# Designing an antibody Fv against ThiS

The target is sulfur carrier protein ThiS from a Bacteroidales bacterium.

Target sequence: MKIKVNNREKIMPENISITELVKLLNYSDTVGIALALEQEVVPKSDWDKTFLKDGANITIIQATCGG

Starting Fv, numbered sequentially along each chain: VH: QVQLVQSGAEVKKPGSSVKVSCKASGGSLNDFLVSWVRQAPGQGLEWMGWIIPRVSRTNYAQKFQGRVIITADESSNTAYMELNSLKSEDTAVYYCAKLDLPGSPDDDGVLTFILDIWGQGTMVTVSS VL: DIVLTQTPLSLPVSLGDQASISCRSSQSLVDSDGDTYLHWYLQKPGQSPKLLIYKVSNRASGVPDRFSGSGSGTDFTLKISRVEAEDLGVYFCSQVDTKLRITFGAGTKLELK

This is the structural model for those sequences.
């Protein structure tokens, strides 16, 4: 499955959830992450229930925290 | 450096099952995919499937769908391939191999999806 | 499924010869972003396969510059400018598709005349 993450094309397993995407992208801390799917913010409580399709456009913003 | 060490050779009867282990060292099983590839004597390479242990996802080649089960055990850092309903044509060397995880937030390298580290292979002989 | 067809299946050579191996895919491997996940592996006798060339033309670490890869679309070539004894074995092309499924060519055995 081809998707875009922050304007970069990525090849991912078919029909993964946003939770699975975040795990595969290896973010070290999810507390400071905001995520939009097709320019619409997806609350963290919905990540397990939101499944991605081919061509999905994801924007991730990570706030950097000291330690 | 990741190393993959497989279980020893096996002799099986038709209709039985085999389970081959692939133990990782020098790295965590959760940091890559484990792919399984077999090679019948004098023949080419045949992809069987892979597992992504980090998210517990599998993908199987259509030829093996319904006969192969690929699993991973994080606590032992070991992946397994089980092949059921064995036939004489399943006689082969079975390899596990490392495949890099799809994508990362700091992907400075181009993702290649190569099988870069291979186990030593496990000979499975199916005969009556 | 994508089928990879290698020619020749057997390539007898003398040491020092140039060698050329073809891999053809049943459909275009060029991705919309220009990436092509076509790879070459060498399996020496009694050994596991080892990566030789990745993404058409990139040599893996430690691979001598006498190995080169080229091609696009459906037609790909591996060349060895001067064959050495350590190059003997079976060469496989491989591809990974957008569903992360893997296929291999049947292999080309590089062997002495």
């Amino acid at each position: 499955m081809k998707i875009k993450v922050n304007n970069r094309e990525k090849i991912m397993p078919e029909n993964i959830s946003i939770t699975e995407l975040v795990k595969l992208l290896n973010y070290s801390d999810t507390v400071g992450i905001a995520l939009a799917l097709e320019q619409e913010v997806v609350p963290k409580s919905d990540w397990d229930k939101t499944f991605l399709k081919d061509g999905a456009n994801i924007t991730i913003i990570q706030a950097t925290c000291g330690g | 450096q990741v190393q993959l060490v497989q279980s020893g050779a096996e002799v099986k009867k038709p209709g039985s099952s085999v389970k081959v282990s692939c133990k990782a060292s020098g790295g965590s099983l959760n940091d890559f995919l484990v792919s399984w590839v077999r090679q019948a004597p004098g023949q080419g390479l045949e992809w069987m499937g892979w597992i992504i242990p980090r998210v517990s996802r599998t993908n199987y080649a259509q030829k093996f769908q319904g006969r192969v089960i690929i699993t991973a055990d994080e606590s032992s850092n070991t992946a397994y391939m089980e092949l059921n309903s064995l036939k004489s044509e399943d006689t082969a060397v079975y390899y596990c191999a490392k495949l890099d995880l799809p994508g990362s937030p700091d992907d400075d390298g181009v993702l290649t999806f190569i099988l870069d580290i291979w186990g030593q292979g496990t000979m499975v002989t199916v005969s009556s | 499924d994508i089928v990879l067809t290698q020619t020749p299946l057997s390539l007898p050579v003398s040491l020092g010869d140039q060698a050329s191996i073809s891999c053809r895919s049943s459909q275009s491997l060029v991705d919309s972003d220009g990436d092509t996940y076509l790879h070459w592996y060498l399996q020496k006798p009694g050994q596991s396969p080892k990566l030789l060339i990745y993404k058409v033309s990139n040599r893996a670490s430690g691979v001598p510059d006498r190995f080169s890869g080229s091609g696009s679309g459906t037609d790909f070539t591996l060349k060895i400018s001067r064959v050495e004894a350590e190059d003997l074995g079976v060469y496989f092309c491989s591809q990974v598709d957008t569903k992360l499924r893997i296929t291999f060519g049947a292999g080309t055995k590089l062997e002495l005349k």

All structures and outcomes here are computed predictions, and none has been confirmed by experiment.

## CDR-H2 and its neighboring loops

Problem 1. Heavy-chain I52 grazes target P13 and L24. What does I52G do?

Solution. Predicted affinity falls sharply, and no reliable pose emerges. Isoleucine may support the loop's shape, which flexible glycine would do poorly.

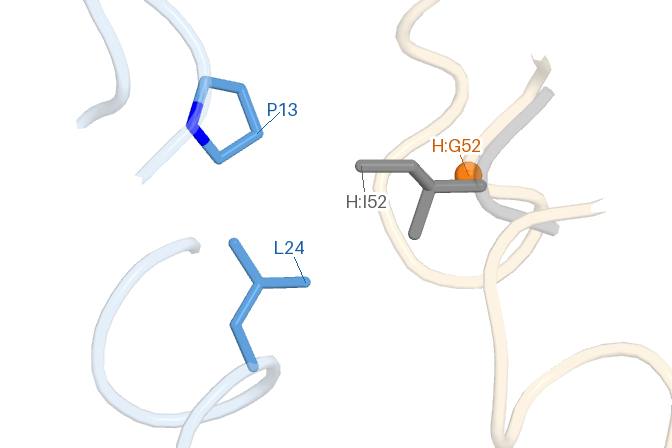
Heavy-chain I52G near target P13 and L24, with the old side chain gray, the new residue orange and target residues blue. Each close-up shows one of several predicted models, with close polar atoms joined by dashes; the description keeps to bonds found in a majority of the models.

Problem 2. Heavy-chain V55 rests against E20, K23 and L24 on the target helix. How does V55G fare?

Solution. It underperforms badly in silico, with no dependable pose. Removing the side chain probably sacrifices nonpolar packing on the helix.

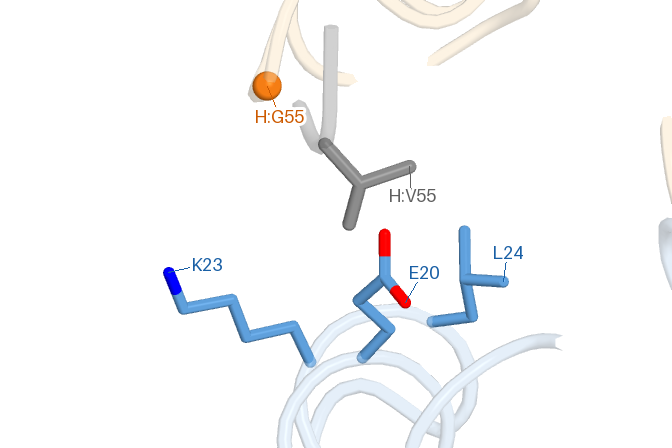
Heavy-chain V55G, laid onto the earlier pose, beside target E20, K23 and L24.

Problem 3. Heavy-chain G103 skims target L24 and L25, while light-chain L100 lies against target I11, M12 and P13. What follows from G103D with L100V?

Solution. The modelled interface deteriorates severely, leaving the pose uncertain. A charge near the target's leucines or valine's shorter reach could be responsible.

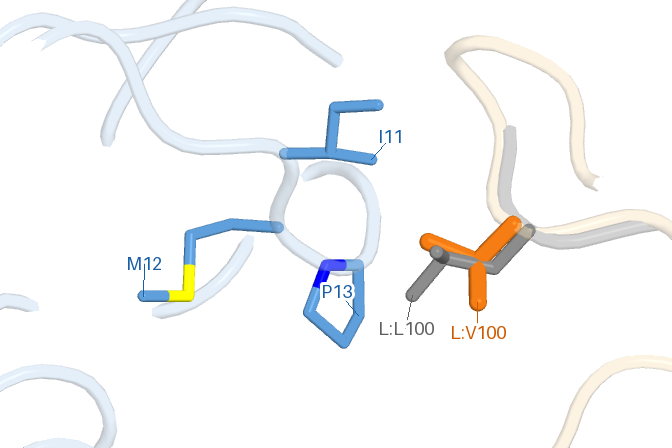
Light-chain L100V beside target I11, M12 and P13.

Problem 4. Heavy-chain R54 hydrogen-bonds to target N26 and the K23 backbone. Heavy-chain R57 bonds to the target backbone at E14 and N15, touches I16 and forms a salt bridge with E20. What about R54V with R57N?

Solution. The variant is predicted to bind far more weakly and cannot be placed reliably. Shorter, uncharged residues probably cannot maintain the arginines' polar network.

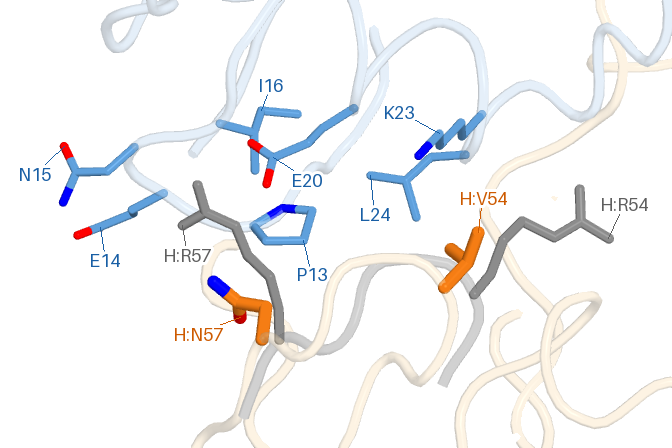
Heavy-chain R54V and R57N near target E14, N15, I16, E20 and K23.

Problem 5. Heavy-chain P102 grazes target I11 and L24, heavy-chain D107 pairs with target K10, and light-chain D33 sits against the like-charged target E9. What do P102T, D107S and D33E do together?

Solution. Predicted affinity falls steeply, and the pose is unresolved. Giving up a salt bridge while retaining the repulsion may contribute, though no substitution is isolated.

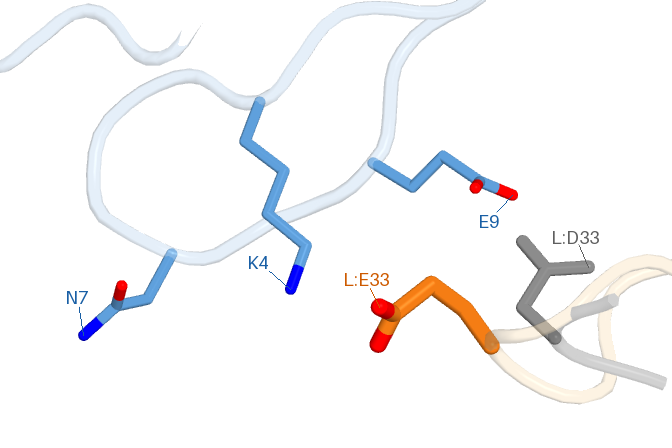
Light-chain D33E near target K4, N7 and E9.

Problem 6. Heavy-chain R54 contacts target K23 and N26, and heavy-chain G103 skims target L24 and L25. How does R54E with G103L compare?

Solution. It greatly underperforms in silico and yields no trustworthy pose. Charge reversal or crowding in CDR-H3 could explain this. The starting design remains the running best.

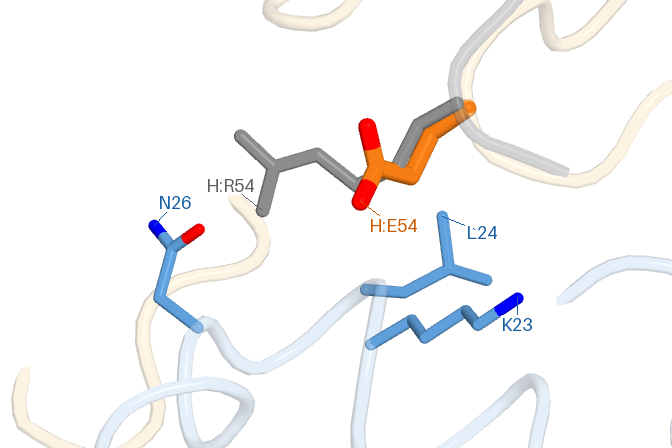
Heavy-chain R54E beside target K23, L24 and N26.

## CDR-L3 and the contacts around the target helix

Problem 7. Light-chain K99 lightly contacts target M1 and E14. What does K99S do?

Solution. Predicted affinity rises, and K99S enters the running best. Serine makes the same faint contacts, so these do not explain the gain.

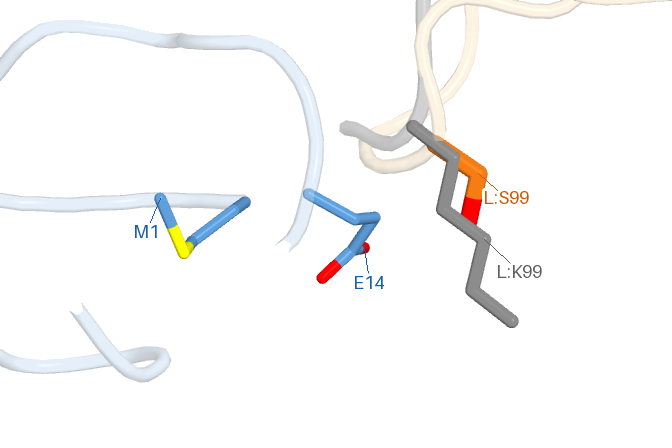
Light-chain K99S near target M1 and E14.

Problem 8. Heavy-chain R54 now leans on target K23 and hydrogen-bonds to its backbone. What happens with R54Q?

Solution. The modelled interface deteriorates greatly. Glutamine keeps those contacts, but the backbones of heavy-chain P102 and G103 lose hydrogen bonds to target N26, among other shifts. Arginine's charge or length may matter beyond its immediate partners.

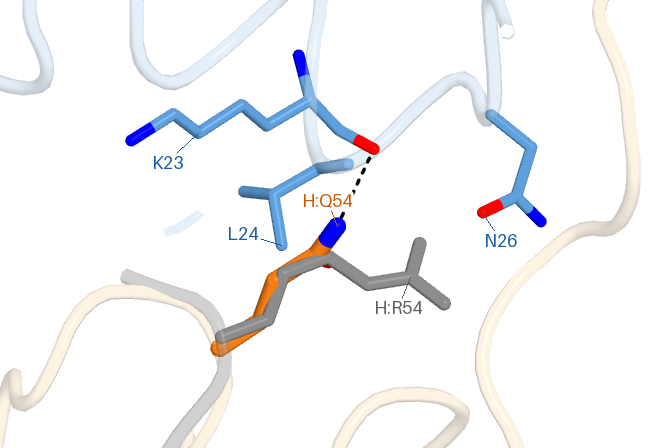
Heavy-chain R54Q beside target K23, L24 and N26.

Problem 9. Heavy-chain R57 engages target E14, N15, I16 and E20, the heavy-chain P102 backbone bonds to target N26, and light-chain L100 covers target I11 to P13. How do R57Y, P102K and L100M fare?

Solution. This variant is predicted to bind much more weakly, without a credible pose. Losing the arginine network is one plausible cause.

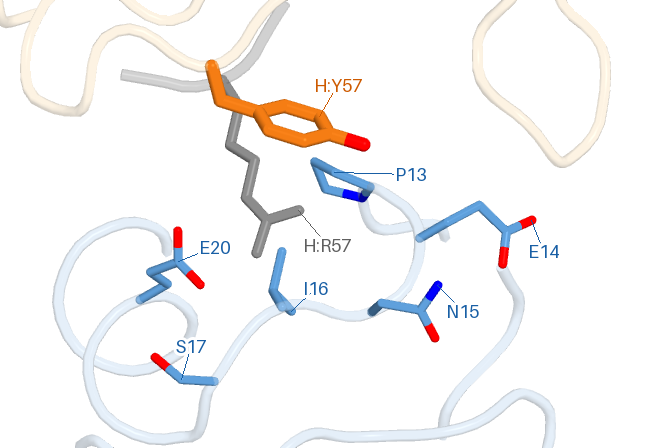
Heavy-chain R57Y, laid onto the earlier pose, near target E14, N15, I16 and E20.

Problem 10. Heavy-chain I52 now rests on target L24. Heavy-chain S104 skims target L25 and N26, and light-chain S99 grazes target M1 and E14. What follows from I52V, S104D and S99T?

Solution. Predicted affinity falls sharply. Heavy-chain D104 gains a backbone hydrogen bond to target K10, but heavy-chain V52 only brushes the target, and CDR-H3 loses its backbone bonds to target N26. Light-chain T99 keeps serine's faint contacts. The losses may outweigh the gains.

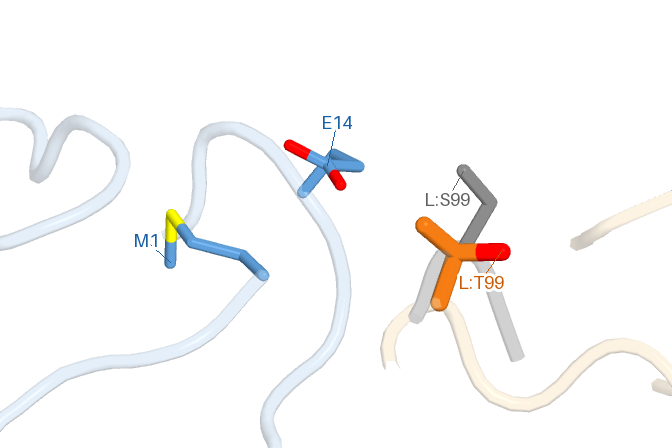
Light-chain S99T near target M1 and E14.

Problem 11. Heavy-chain R57 links the target's E14 loop to E20, while heavy-chain P102 and G103 bond through their backbones to target N26. What do R57Y, P102N and G103A do?

Solution. Together they underperform heavily in silico. The pose shifts, with tyrosine hydrogen-bonding to target E14 and touching N15, while the E20 salt bridge and those N26 bonds vanish. The new arrangement apparently cannot compensate.

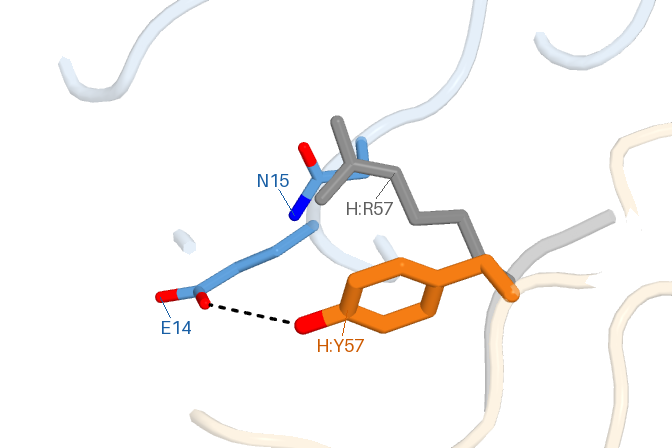
Heavy-chain R57Y near target E14 and N15, with the old binder laid onto the new pose.

Problem 12. Heavy-chain I52 touches target L24, light-chain D33 makes a backbone hydrogen bond to target E9, and light-chain Y37 rests on target I11. What about I52F, D33P and Y37F?

Solution. The modelled interface deteriorates severely, and no pose is convincing. Phenylalanine may crowd CDR-H2, or proline, which lacks a backbone NH, may disrupt CDR-L1.

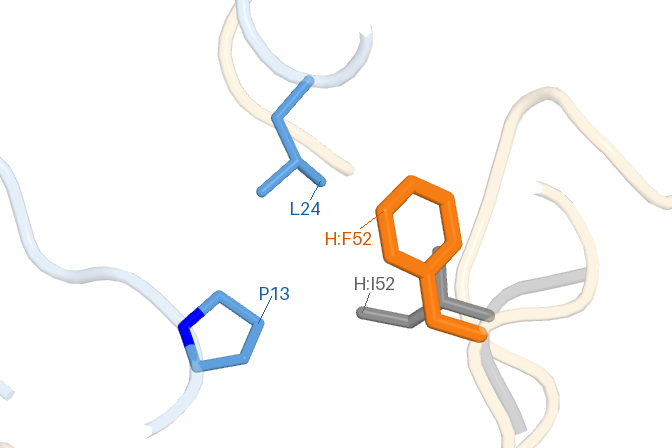
Heavy-chain I52F beside target P13 and L24.

Problem 13. Heavy-chain R57 holds target E14, N15, I16 and E20, while heavy-chain S104 brushes target L25 and N26. How does R57T with S104D fare?

Solution. Predicted affinity falls far below that of the running best, with no reliable pose. Threonine probably lacks the reach and charge to replace arginine, though S104D may also contribute.

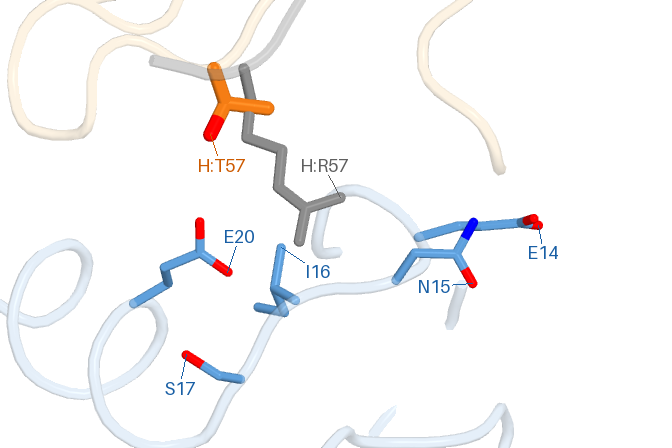
Heavy-chain R57T near target E14, N15, I16 and E20.

## CDR-H3 and the nonpolar contacts

Problem 14. Heavy-chain V55 lies against target E20, K23 and L24, and heavy-chain L111 grazes target I11. What does V55I with L111G do?

Solution. The modelled interface improves, and both substitutions are carried forward. Isoleucine keeps valine's partners, while glycine makes no lasting contact. Heavy-chain I52 and P102 gain packing on target P13 and M12, respectively, although CDR-H3's backbone bonds to target N26 disappear. Fuller nonpolar packing may explain the gain, but neither substitution can be credited alone.

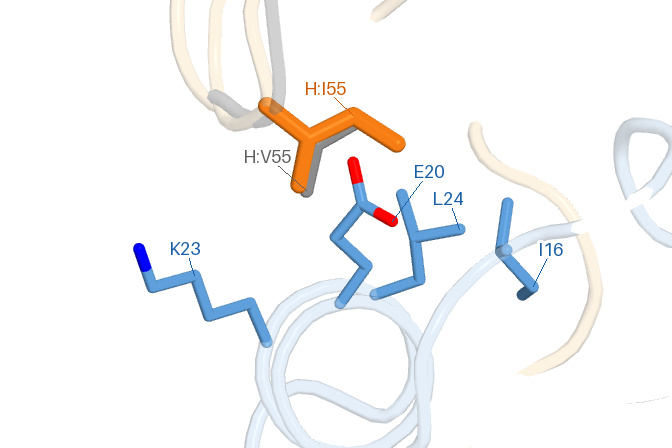
Heavy-chain V55I beside target I16, E20, K23 and L24.

Problem 15. Heavy-chain P105 rests on target L25 and Y27, heavy-chain F113 lies against target I11, and light-chain D35 has no consistent target partner. What follows from P105E, F113L and D35N?

Solution. The variant is predicted to bind more tightly and becomes the running best. Heavy-chain E105 forms a salt bridge with target K10, which also gains a bond to the heavy-chain G103 backbone. Leucine only brushes target I11, asparagine remains unengaged, and heavy-chain D108 loses a salt bridge with target R8. Engaging the lysine plausibly helps, though this step does not isolate it.

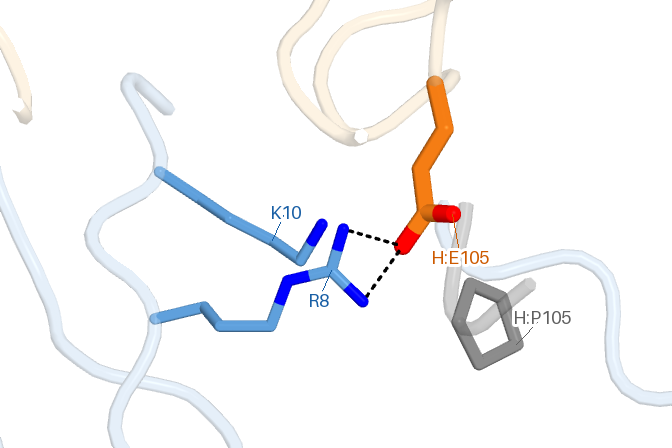
Heavy-chain P105E near target R8 and K10, with the old binder laid onto the new pose.

Problem 16. Heavy-chain L29 makes no persistent target contact, and heavy-chain P102 now sits on target M12 and P13. How does L29I with P102M compare?

Solution. Predicted affinity is essentially unchanged, and neither substitution is kept. Methionine reaches target M12, L24 and L25, while heavy-chain R54 loses its hydrogen bonds to the target. Gains and losses may cancel.

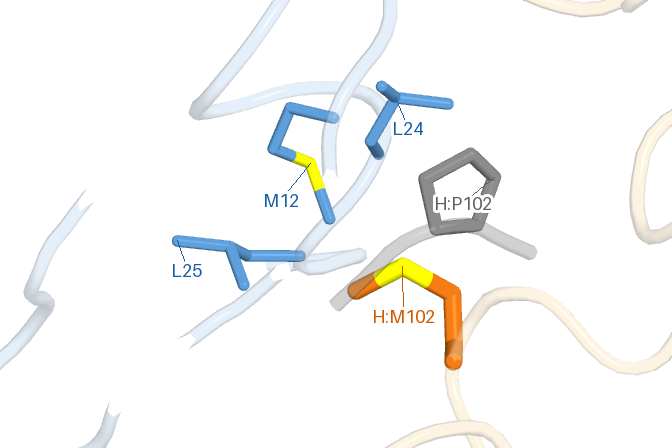
Heavy-chain P102M near target M12, L24 and L25, with the old binder laid onto the new pose.

## Around target P13

Problem 17. Heavy-chain R57 still bonds to the target backbone at E14 and N15, touches I16 and pairs with E20. What does R57L do?

Solution. It underperforms by a wide margin in silico. Leucine settles against target P13 but makes none of arginine's polar contacts, suggesting that nonpolar packing cannot replace them.

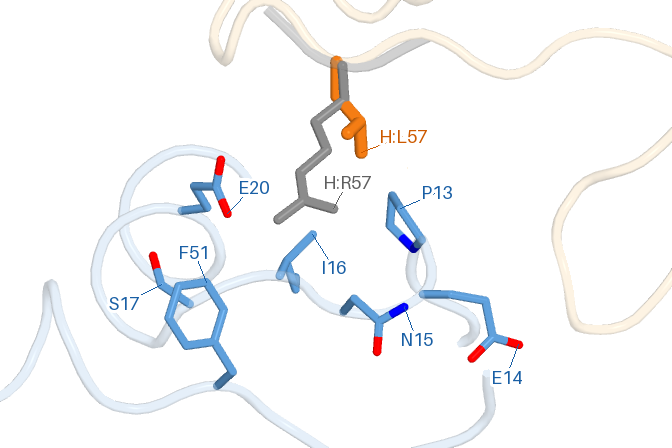
Heavy-chain R57L near target P13, E14, N15, I16 and E20.

Problem 18. Light-chain L100 covers target I11, M12 and P13. What happens with L100Y?

Solution. Predicted affinity falls steeply. Tyrosine keeps these partners and adds a hydrogen bond to the target I11 backbone. However, heavy-chain P102 loses its packing on target M12 and P13, and heavy-chain R54 loses its bond to the target K23 backbone. The larger ring may displace neighboring loops.

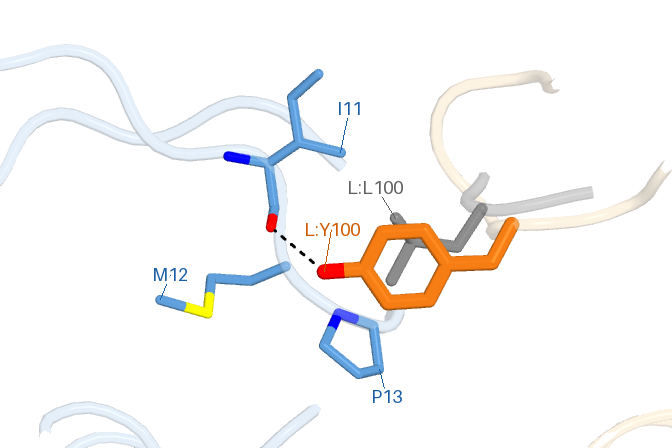
Light-chain L100Y beside target I11, M12 and P13.

## The whole interface

The overall best design comes from step 15 and far outperforms the start in silico, with a confidently predicted interface. It carries heavy-chain V55I, P105E, L111G and F113L, plus light-chain D35N and K99S.

Final Fv: VH: QVQLVQSGAEVKKPGSSVKVSCKASGGSLNDFLVSWVRQAPGQGLEWMGWIIPRISRTNYAQKFQGRVIITADESSNTAYMELNSLKSEDTAVYYCAKLDLPGSEDDDGVGTLILDIWGQGTMVTVSS VL: DIVLTQTPLSLPVSLGDQASISCRSSQSLVDSDGNTYLHWYLQKPGQSPKLLIYKVSNRASGVPDRFSGSGSGTDFTLKISRVEAEDLGVYFCSQVDTSLRITFGAGTKLELK

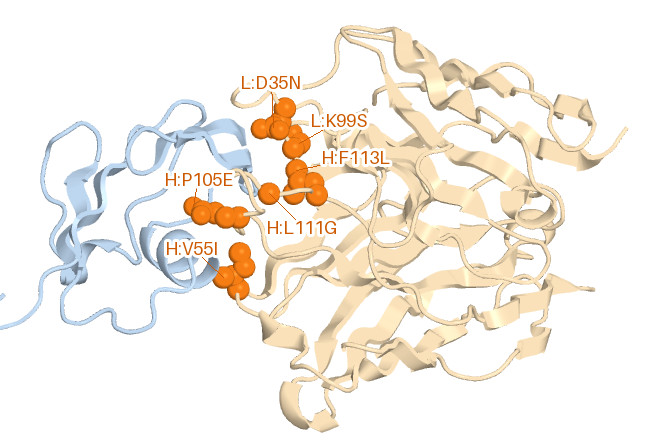
The final complex, with the target pale blue, the binder pale orange and side chains that differ from the start shown as orange spheres.

Around the target helix, the predictions favor long, positive side chains flanking a branched nonpolar one. Heavy-chain R57 joins target E20 to the backbone at E14 and N15, heavy-chain R54 bonds to target K23 and N26, and heavy-chain I55 lies on the helix. Isoleucine is also favored at heavy-chain position 52 despite its modest contacts.

Along target I11 to P13, they favor closely fitted nonpolar packing from light-chain L100 and Y37 and heavy-chain W50 and P102. Light-chain T98 pairs backbone to backbone with target M1, and small, polar light-chain S99 hydrogen-bonds to target E14 in the final model. Acidic heavy-chain E105 appears to suit target K10, although its evidence comes from a combined step.

The predictions argue against replacing either arginine, putting glycine at heavy-chain position 52 or 55, or enlarging light-chain L100 to tyrosine. More tentatively, they favor keeping heavy-chain G103, whose replacements all come alongside other substitutions. A new hydrogen bond is not enough to raise predicted affinity when the surrounding contacts give way.